Engineer: The target is the PH domain of rat kinesin-like protein KIF1B: VVSKKGYLHFKEPLSSNWAKHFVVVRRPYVFIYNSDKDPVERGIINLSTAQVEYSEDQQAMLKTPNTFAVCTKHRGVLLQALNDKDMNDWLYAFNPLLA

The starting antibody Fv, numbered sequentially along each chain, is: VH: QVQLVQSGAEVKKPGSSVKVSCKASGYTFTNILFNWVRQAPGQGLEYLGIIQALFGYFNYNEKFKGRVTITADKSTSTAYMELSSLRSEDTAVYYCARQVYLLFPSPTNDFVWGQGTMVTVSS VL: DVVMTQSPLSLPVTLGQPASISCRSSQSLVNVNGNNLLYWFQQRPGQSPRRLIYQASNRDSGVPDRFSGSGSGTDFTLKISRVEAEDVGVYYCMQDFKNPRTFGQGTKLEIK

In silico complex, binder last:
Amino acid sequence: VVSKKGYLHFKEPLSSNWAKHFVVVRRPYVFIYNSDKDPVERGIINLSTAQVEYSEDQQAMLKTPNTFAVCTKHRGVLLQALNDKDMNDWLYAFNPLLA
Amino acid sequence: QVQLVQSGAEVKKPGSSVKVSCKASGYTFTNILFNWVRQAPGQGLEYLGIIQALFGYFNYNEKFKGRVTITADKSTSTAYMELSSLRSEDTAVYYCARQVYLLFPSPTNDFVWGQGTMVTVSS
Amino acid sequence: DVVMTQSPLSLPVTLGQPASISCRSSQSLVNVNGNNLLYWFQQRPGQSPRRLIYQASNRDSGVPDRFSGSGSGTDFTLKISRVEAEDVGVYYCMQDFKNPRTFGQGTKLEIK
Repeated sequence: VVSKKGYLHFKEPLSSNWAKHFVVVRRPYVFIYNSDKDPVERGIINLSTAQVEYSEDQQAMLKTPNTFAVCTKHRGVLLQALNDKDMNDWLYAFNPLLA
Repeated sequence: QVQLVQSGAEVKKPGSSVKVSCKASGYTFTNILFNWVRQAPGQGLEYLGIIQALFGYFNYNEKFKGRVTITADKSTSTAYMELSSLRSEDTAVYYCARQVYLLFPSPTNDFVWGQGTMVTVSS
Repeated sequence: DVVMTQSPLSLPVTLGQPASISCRSSQSLVNVNGNNLLYWFQQRPGQSPRRLIYQASNRDSGVPDRFSGSGSGTDFTLKISRVEAEDVGVYYCMQDFKNPRTFGQGTKLEIK
């Protein structure tokens, strides 16, 4: 029942740097781990309460390709996929209506 | 047009505290970072800390551990920096600076400084 | 903390001549997108700082094209192709790679 798993880069909230985390999407939940060998999830996102957003124009302007935001009431995270194909697969895993 | 307006100059005694305000105006509220930086007379820039107003993420320079508190009030678009247990070496101009919207890559990549607040610590 | 080292700390320059300021970081400032997370600020006498360059080489809006930034990794340079009287002030590099953000010591540019 895993829709997608793999590494994503997470924008650090207080700097312009990024951190890599292993992500497992089991709808409606996203589980976030430090690595694929880490047995303990470090974060959980409930997709049923989250919105997924992206902008190709802003990606090009800021030289941050393949980025999308996941926003809840209490936090927002900016994520980056490894390439264009992976980006589309992640968007679909997070929200199947984003074909 | 974005403007940052800081509170006025202050003269303080050693051992007291000071709270400097920084109000952002001229834009719709967004997810912003407030940076605090100080500059002693004739010296360089020294970083104090940072807060993301919307979600409350923060980091302080360890040099000021226990003495600095940075807060934000998103309803008034105002950030605050409080420095306690003041000493003469804390005499400096204190700047706030606004950094771009971080929730989603910003269409502008700006870094806007306030006018500075002189804090003088003397007996 | 990432240590930022500027040289020279004092830079007297003849009007119309080029100026060059070096900034070196104690670790690489390149993020996963290949962006160098290094800023340059100018502080004119009696004024607040203003940003000149972001991500090592991109000029801010309104910054004259005689200012240019270059370098990557740990070694960065700010150049002024022809120094003008209005360029007098102190120049700082800053890293935005990790917290706490840190500045170089500053380079005071003066007309001799």

Analyst: All structures and binding changes here are predictions, not measurements.

Engineer: The first step puts tryptophan in place of VH Phe55, phenylalanine in place of VH Ser106 and isoleucine in place of VL Val32. What happens?

Analyst: Phe55 lies against target His74, Arg75 and Gly76, Ser106 grazes target Met61, and Val32 meets target His9 and Trp18. Computed binding goes up, making this the running best. Trp55 and Ile32 keep the same partners, Phe106 finds no steady one, and VL Asn31 loses target Trp18, so the contacts leave the gain unexplained.

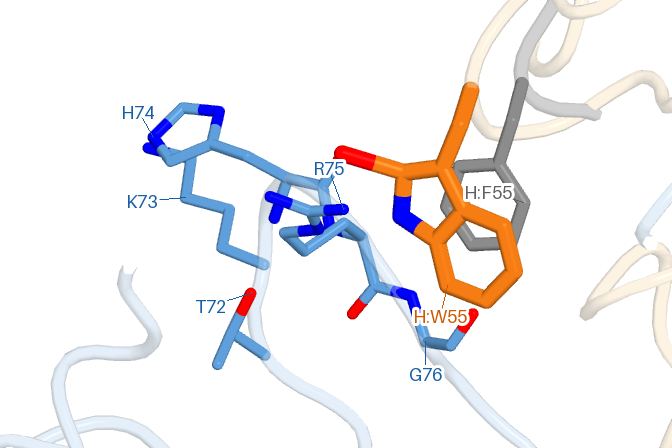
Tryptophan (orange) in place of VH Phe55 (gray), beside target His74, Arg75 and Gly76 (blue). Only one of the repeated predictions is pictured each time, with dashes for its possible hydrogen bonds; some don't hold up in repeat predictions, and the text doesn't count them.

Engineer: What about phenylalanine, valine and leucine in place of VH Ile50, Tyr57 and Phe106, with threonine in place of VL Leu37?

Analyst: Ile50 and Tyr57 cover target Leu14, Tyr57 also meets target Pro13, and Leu37 touches target Ser16. The set is computed to be strongly unfavorable. No reliable complex emerges, perhaps because the hydrophobic fit around Leu14 is disturbed.

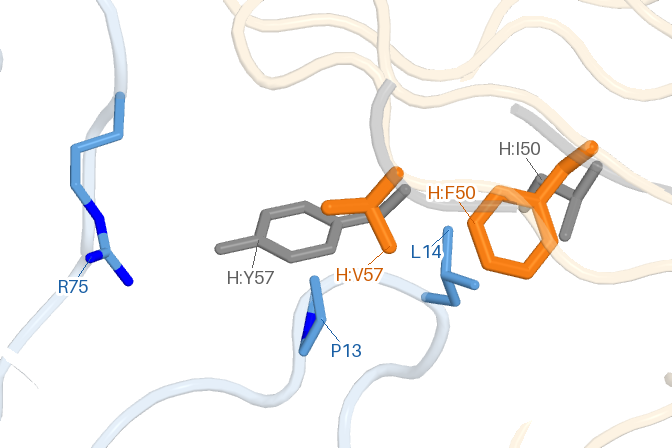
Valine and phenylalanine in place of VH Tyr57 and Ile50, overlaid on the earlier pose near target Pro13 and Leu14.

Engineer: And alanine in place of VL Ile32?

Analyst: Ile32 rests on target His9 and Trp18. Computed binding drops sharply. The binder's placement becomes uncertain; a methyl group is probably too small to cover rings that valine and isoleucine both reach.

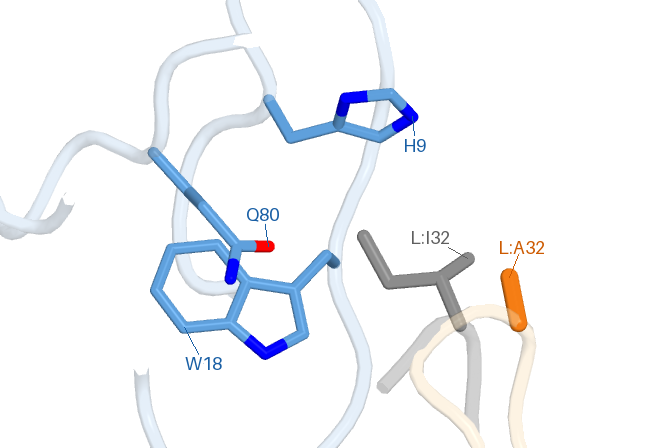
Alanine in place of VL Ile32, near target His9 and Trp18.

Engineer: Leucine in place of VL Asp96?

Analyst: Asp96 hydrogen-bonds to target Ser16 through both backbone and side chain. The mutation is predicted to be highly deleterious. No dependable arrangement results, plausibly because leucine's side chain cannot accept a hydrogen bond.

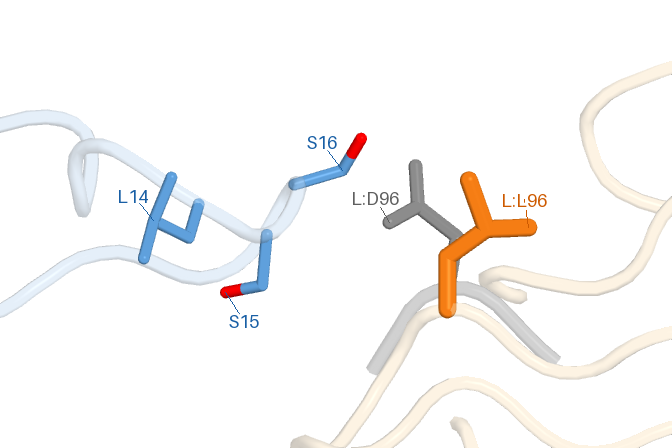
Leucine in place of VL Asp96, overlaid on the earlier pose near target Ser16.

Engineer: How does tryptophan in place of VH Asn109 fare?

Analyst: Asn109 sits against target Met61 and Leu62. Computed binding goes down. Tryptophan holds no steady contact, suggesting it is too bulky to settle against this helix.

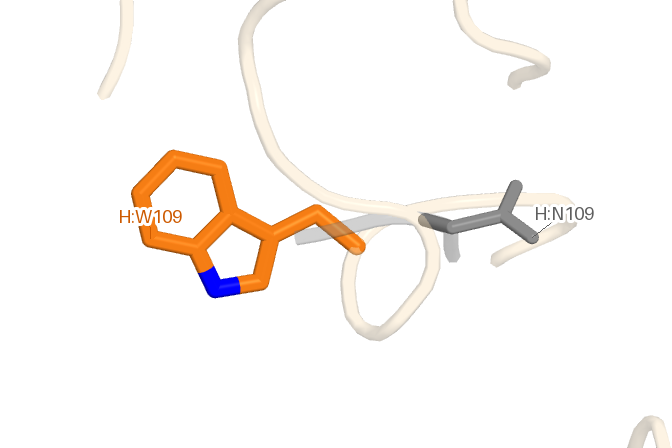
Tryptophan in place of VH Asn109, with no target residue close enough to show.

Engineer: Take tryptophan and leucine in place of VH Tyr101 and Phe106, with aspartate and asparagine in place of VL Leu37 and Tyr54.

Analyst: Tyr101 contacts target Lys11, Leu37 meets target Ser16, and framework Tyr54 brushes target Met61. This is computed to be very unfavorable. Without a trustworthy structure, no single cause stands out.

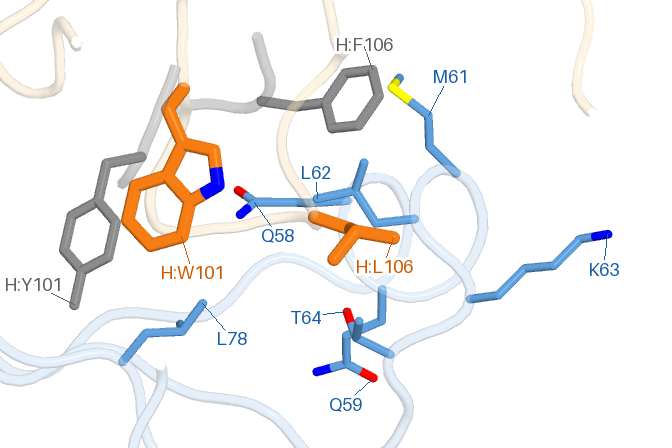
Tryptophan and leucine in place of VH Tyr101 and Phe106, overlaid on the earlier pose near target Met61 and Leu62.

Engineer: What of tyrosine and phenylalanine in place of VH Asn31 and Trp55, with aspartate and valine in place of VL Asn31 and Ile32?

Analyst: VH Asn31 has no steady partner, while VL Asn31 bonds to the target's Ser16 backbone. Trp55 covers target His74 through Gly76, and Ile32 target His9 and Trp18. The step is predicted to be beneficial and becomes the running best. VH Tyr31 reaches target Cys71 and Gly76, VL Asp31 meets target Trp18, and Phe55 and Val32 retain their predecessors' partners. VH Leu103 also gains target Gln58, and VL Leu37 target Asn17. Broader packing may explain the gain, though no mutation is isolated.

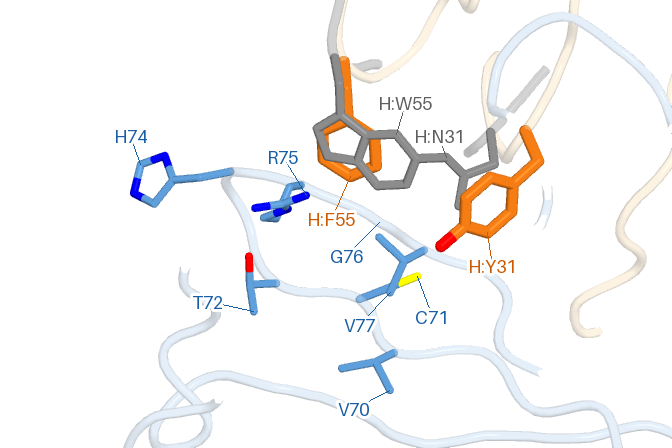
Phenylalanine and tyrosine in place of VH Trp55 and Asn31, near target Cys71, His74, Arg75 and Gly76.

Engineer: Proline and aspartate in place of VH Tyr101 and Leu103, plus aspartate in place of VL Asn35?

Analyst: Tyr101 touches target Lys11, Leu103 meets target Gln58, and Asn35 bonds to the target backbone at Leu62 and Lys63. Computed binding falls steeply. Asp103 shifts to target Lys11 and Trp18, Pro101 and Asp35 lack steady contacts, and neighboring packing loosens. Losing Asn35's hydrogen-bond donor may contribute.

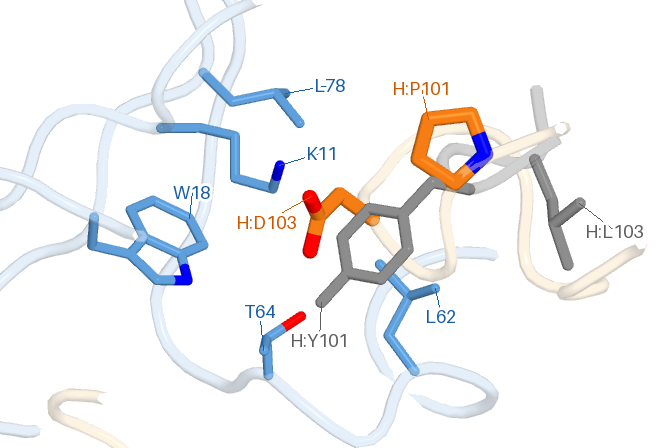
Aspartate and proline in place of VH Leu103 and Tyr101, near target Lys11 and Trp18.

Engineer: Consider leucine, tyrosine and tryptophan in place of VH Ile50, Phe55 and Tyr101, with methionine in place of VL Phe97.

Analyst: The VH residues touch target Leu14, His74 through Gly76, and Lys11, respectively; Phe97's backbone bonds to target Ser15 and Asn17. The combination is computed to be unfavorable. Leu50 keeps its partner and Tyr55 adds bonds to the target backbone at Thr72 and Arg75, but Trp101 trades Lys11 for target Val77, and Met97 loses the Asn17 bond. The losses may outweigh the additions.

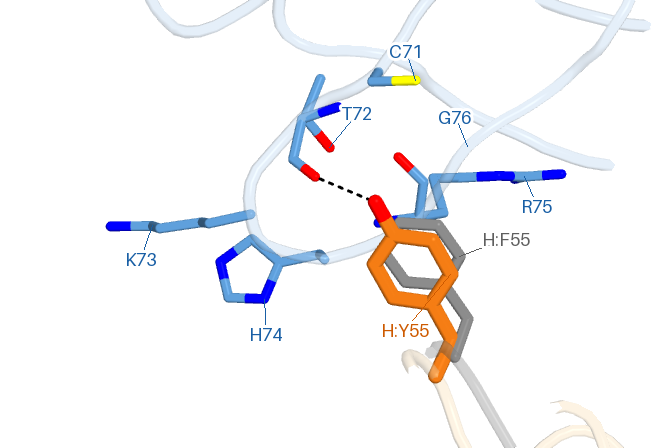
Tyrosine in place of VH Phe55, near target Thr72 and Arg75.

Engineer: And leucine, tyrosine and arginine in place of VH Ile50, Phe55 and Tyr101, with tyrosine in place of VL Asp96?

Analyst: Those VH residues start with the same partners, and Asp96 grips target Ser16. This is predicted to be severely deleterious. The docking is unresolved; tyrosine may crowd Ser16, and arginine may repel target Lys11.

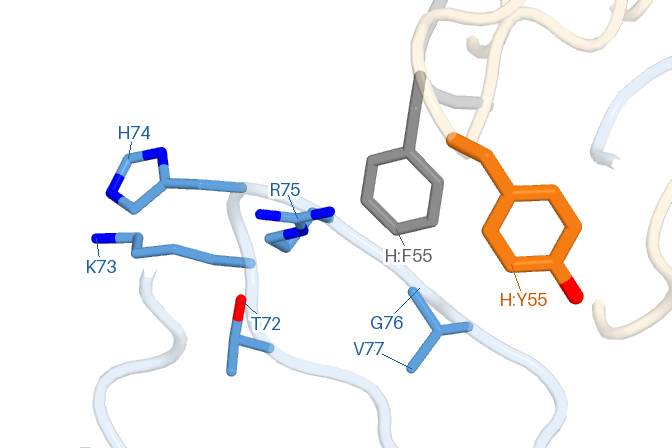
Tyrosine in place of VH Phe55, overlaid on the earlier pose near target His74 and Arg75.

Engineer: Aspartate and histidine in place of VH Tyr31 and Leu103, with lysines in place of VL Asn99 and Arg101?

Analyst: Tyr31 covers target Cys71 and Gly76, Leu103 meets target Gln58, and both VL residues bond to the target's Leu14 backbone. Computed binding goes far down. No convincing complex forms, possibly because packing and hydrogen bonding suffer together.

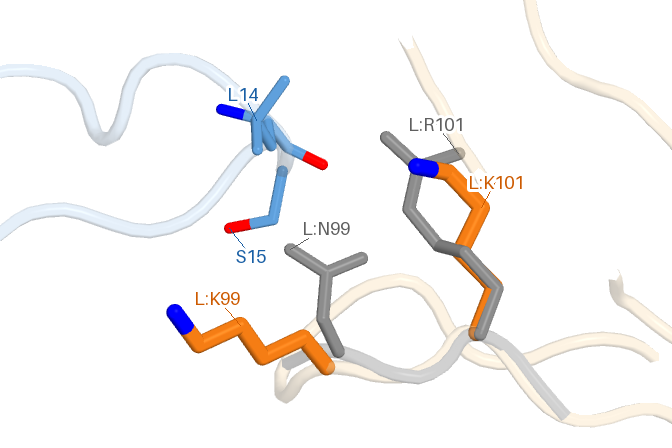
Lysines in place of VL Asn99 and Arg101, overlaid on the earlier pose near target Leu14.

Engineer: What does threonine in place of VL Asn58 do?

Analyst: Asn58, in CDR-L2, only skims target Lys63. The mutation is computed to be favorable and joins the running best. Threonine touches Lys63 just as lightly, so contacts do not explain why.

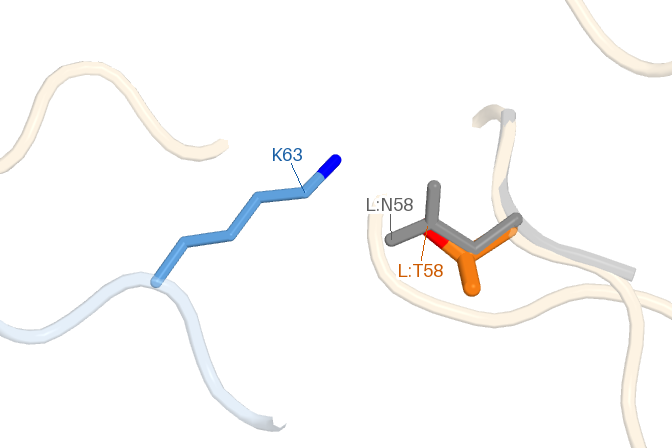
Threonine in place of VL Asn58, near target Lys63.

Engineer: Tyrosine in place of VH Leu102, with leucine and glutamate in place of VL Phe97 and Arg101?

Analyst: Leu102 rests on target Leu78, Phe97 engages target Asn17, and Arg101 bonds to the target's Leu14 backbone. The set is predicted to be strongly deleterious. Its geometry is uncertain, but glutamate cannot replace arginine as a hydrogen-bond donor, which may matter.

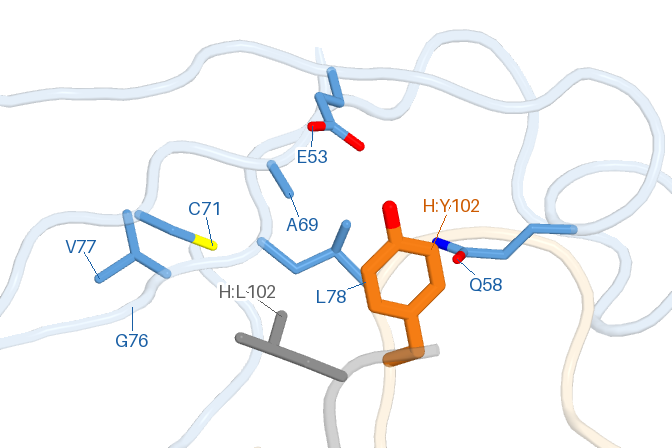
Tyrosine in place of VH Leu102, overlaid on the earlier pose near target Leu78.

Engineer: How about proline, glycine and aspartate in place of VH Tyr101, Leu103 and Asn109?

Analyst: Tyr101 now only grazes target Lys11 and Gly76; Leu103 meets target Gln58 and shares target Leu62 with Asn109. Computed binding declines. Pro101 and Gly103 make glancing contacts and Asp109 no steady one. Despite gains elsewhere, VL Asn35 and Gln55 lose their Leu62 bonds, suggesting a looser hold on the helix.

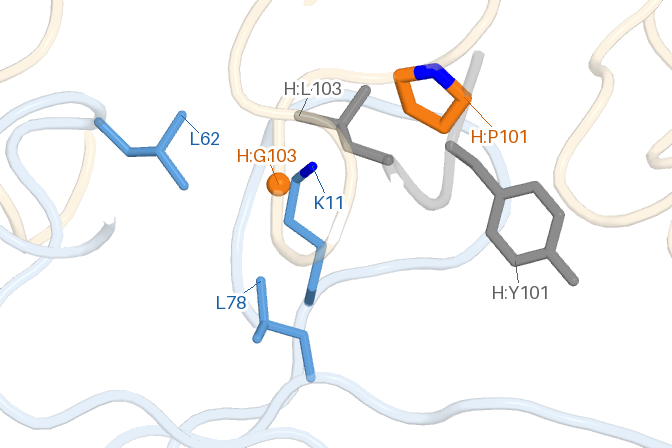
Glycine and proline in place of VH Leu103 and Tyr101, near target Lys11, Leu62 and Leu78.

Engineer: Methionine in place of VH Thr108, with lysine and phenylalanine in place of VL Asn33 and Asn35?

Analyst: Thr108 brushes target Met61, Asn33 touches target Thr64 and bonds to target Gln80, and Asn35 bonds to target Leu62 and Lys63. This is computed to be highly unfavorable. No credible placement remains, perhaps because both amides are lost.

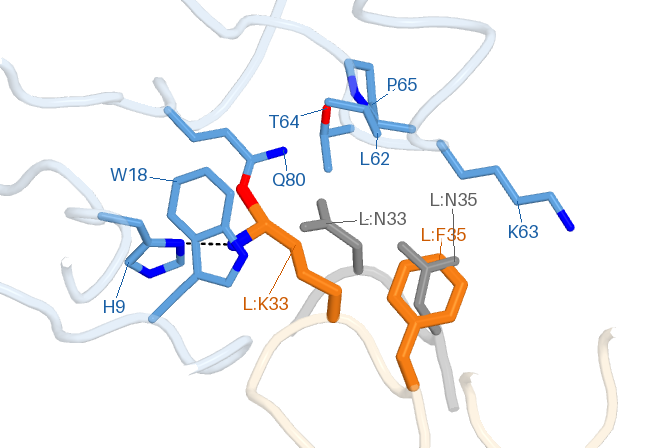
Lysine and phenylalanine in place of VL Asn33 and Asn35, near target Leu62, Lys63, Thr64 and Gln80.

Engineer: Aspartate and glycine in place of VH Phe55 and Asn109, with threonine and proline in place of VL Asn33 and Tyr54?

Analyst: On the target, Phe55 covers His74 through Gly76, Asn109 meets Leu62, Asn33 engages Thr64 and Gln80, and Tyr54 skims Met61. Computed binding plunges. New contacts cannot be assigned; lost aromatic packing or a framework strained by proline could contribute.

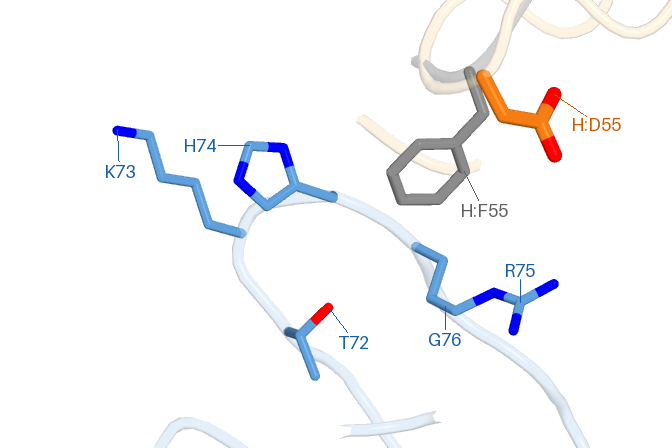
Aspartate in place of VH Phe55, overlaid on the earlier pose near target His74 through Gly76.

Engineer: Aspartate in place of VH Tyr57, with tyrosine and serine in place of VL Asn35 and Asp96?

Analyst: Tyr57 covers target Pro13 and Leu14, Asn35 bonds to target Leu62 and Lys63, and Asp96 to target Ser16. The step is predicted to be very deleterious. Asp57 gains a salt bridge to target Arg75 and Ser96 keeps the hydrogen bonds, but their packing on Pro13 and Ser16 disappears, as do the Leu62 bonds from VL positions 35 and 55. The charge pair apparently cannot compensate.

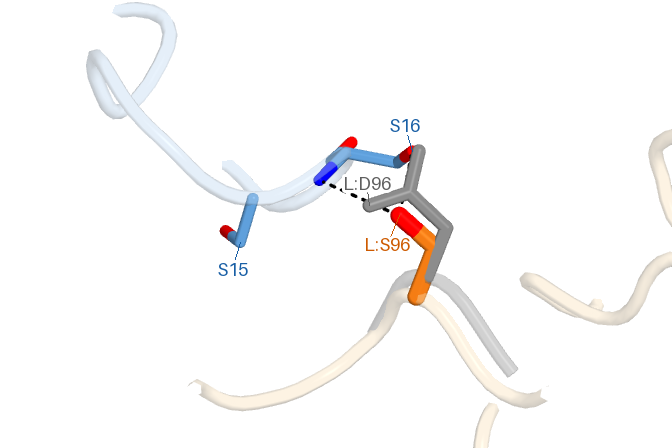
Serine in place of VL Asp96, near target Ser15 and Ser16.

Engineer: Which design ranks highest overall?

Analyst: The one from step twelve, with predicted binding far above the start. It differs by VH Tyr31 and Phe106 and VL Asp31 and Thr58, although only Asp31 makes a clear contact in its confidently modelled interface. Its sequence is: VH: QVQLVQSGAEVKKPGSSVKVSCKASGYTFTYILFNWVRQAPGQGLEYLGIIQALFGYFNYNEKFKGRVTITADKSTSTAYMELSSLRSEDTAVYYCARQVYLLFPFPTNDFVWGQGTMVTVSS VL: DVVMTQSPLSLPVTLGQPASISCRSSQSLVDVNGNNLLYWFQQRPGQSPRRLIYQASTRDSGVPDRFSGSGSGTDFTLKISRVEAEDVGVYYCMQDFKNPRTFGQGTKLEIK

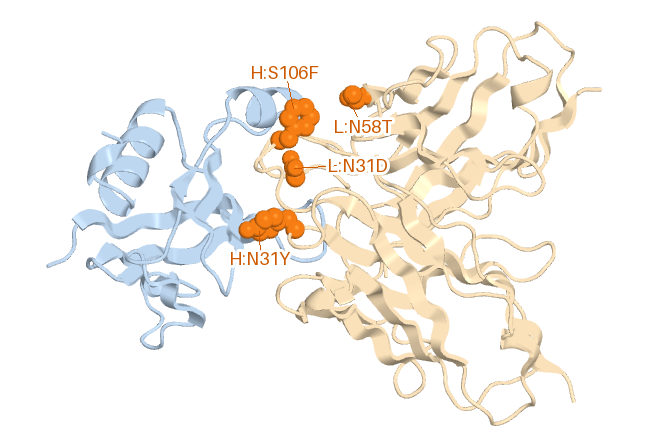
The final complex, target pale blue and binder pale orange, with side chains differing from the start as orange spheres.

Engineer: What does this target want from a binder?

Analyst: The predictions favor hydrophobic packing from VH: Leu33, Ile50 and Tyr57 around target Leu14, an aromatic residue at 55 against target His74 through Gly76, Leu102 on target Leu78, and Leu103, Phe104 and Pro107 around target Gln58.

From VL, they favor valine or isoleucine at 32 against target His9 and Trp18, plus well-placed hydrogen bonds: Asp96 to target Ser16, Asn33 to target Gln80, Asn35 and Gln55 to the target's Leu62 backbone, and Asn99 and Arg101 to its Leu14 backbone.

Single mutations argue against alanine at VL 32, leucine at VL 96 and tryptophan at VH 109. Combined mutations suggest, less certainly, avoiding new charges at the expense of existing packing or backbone hydrogen bonds.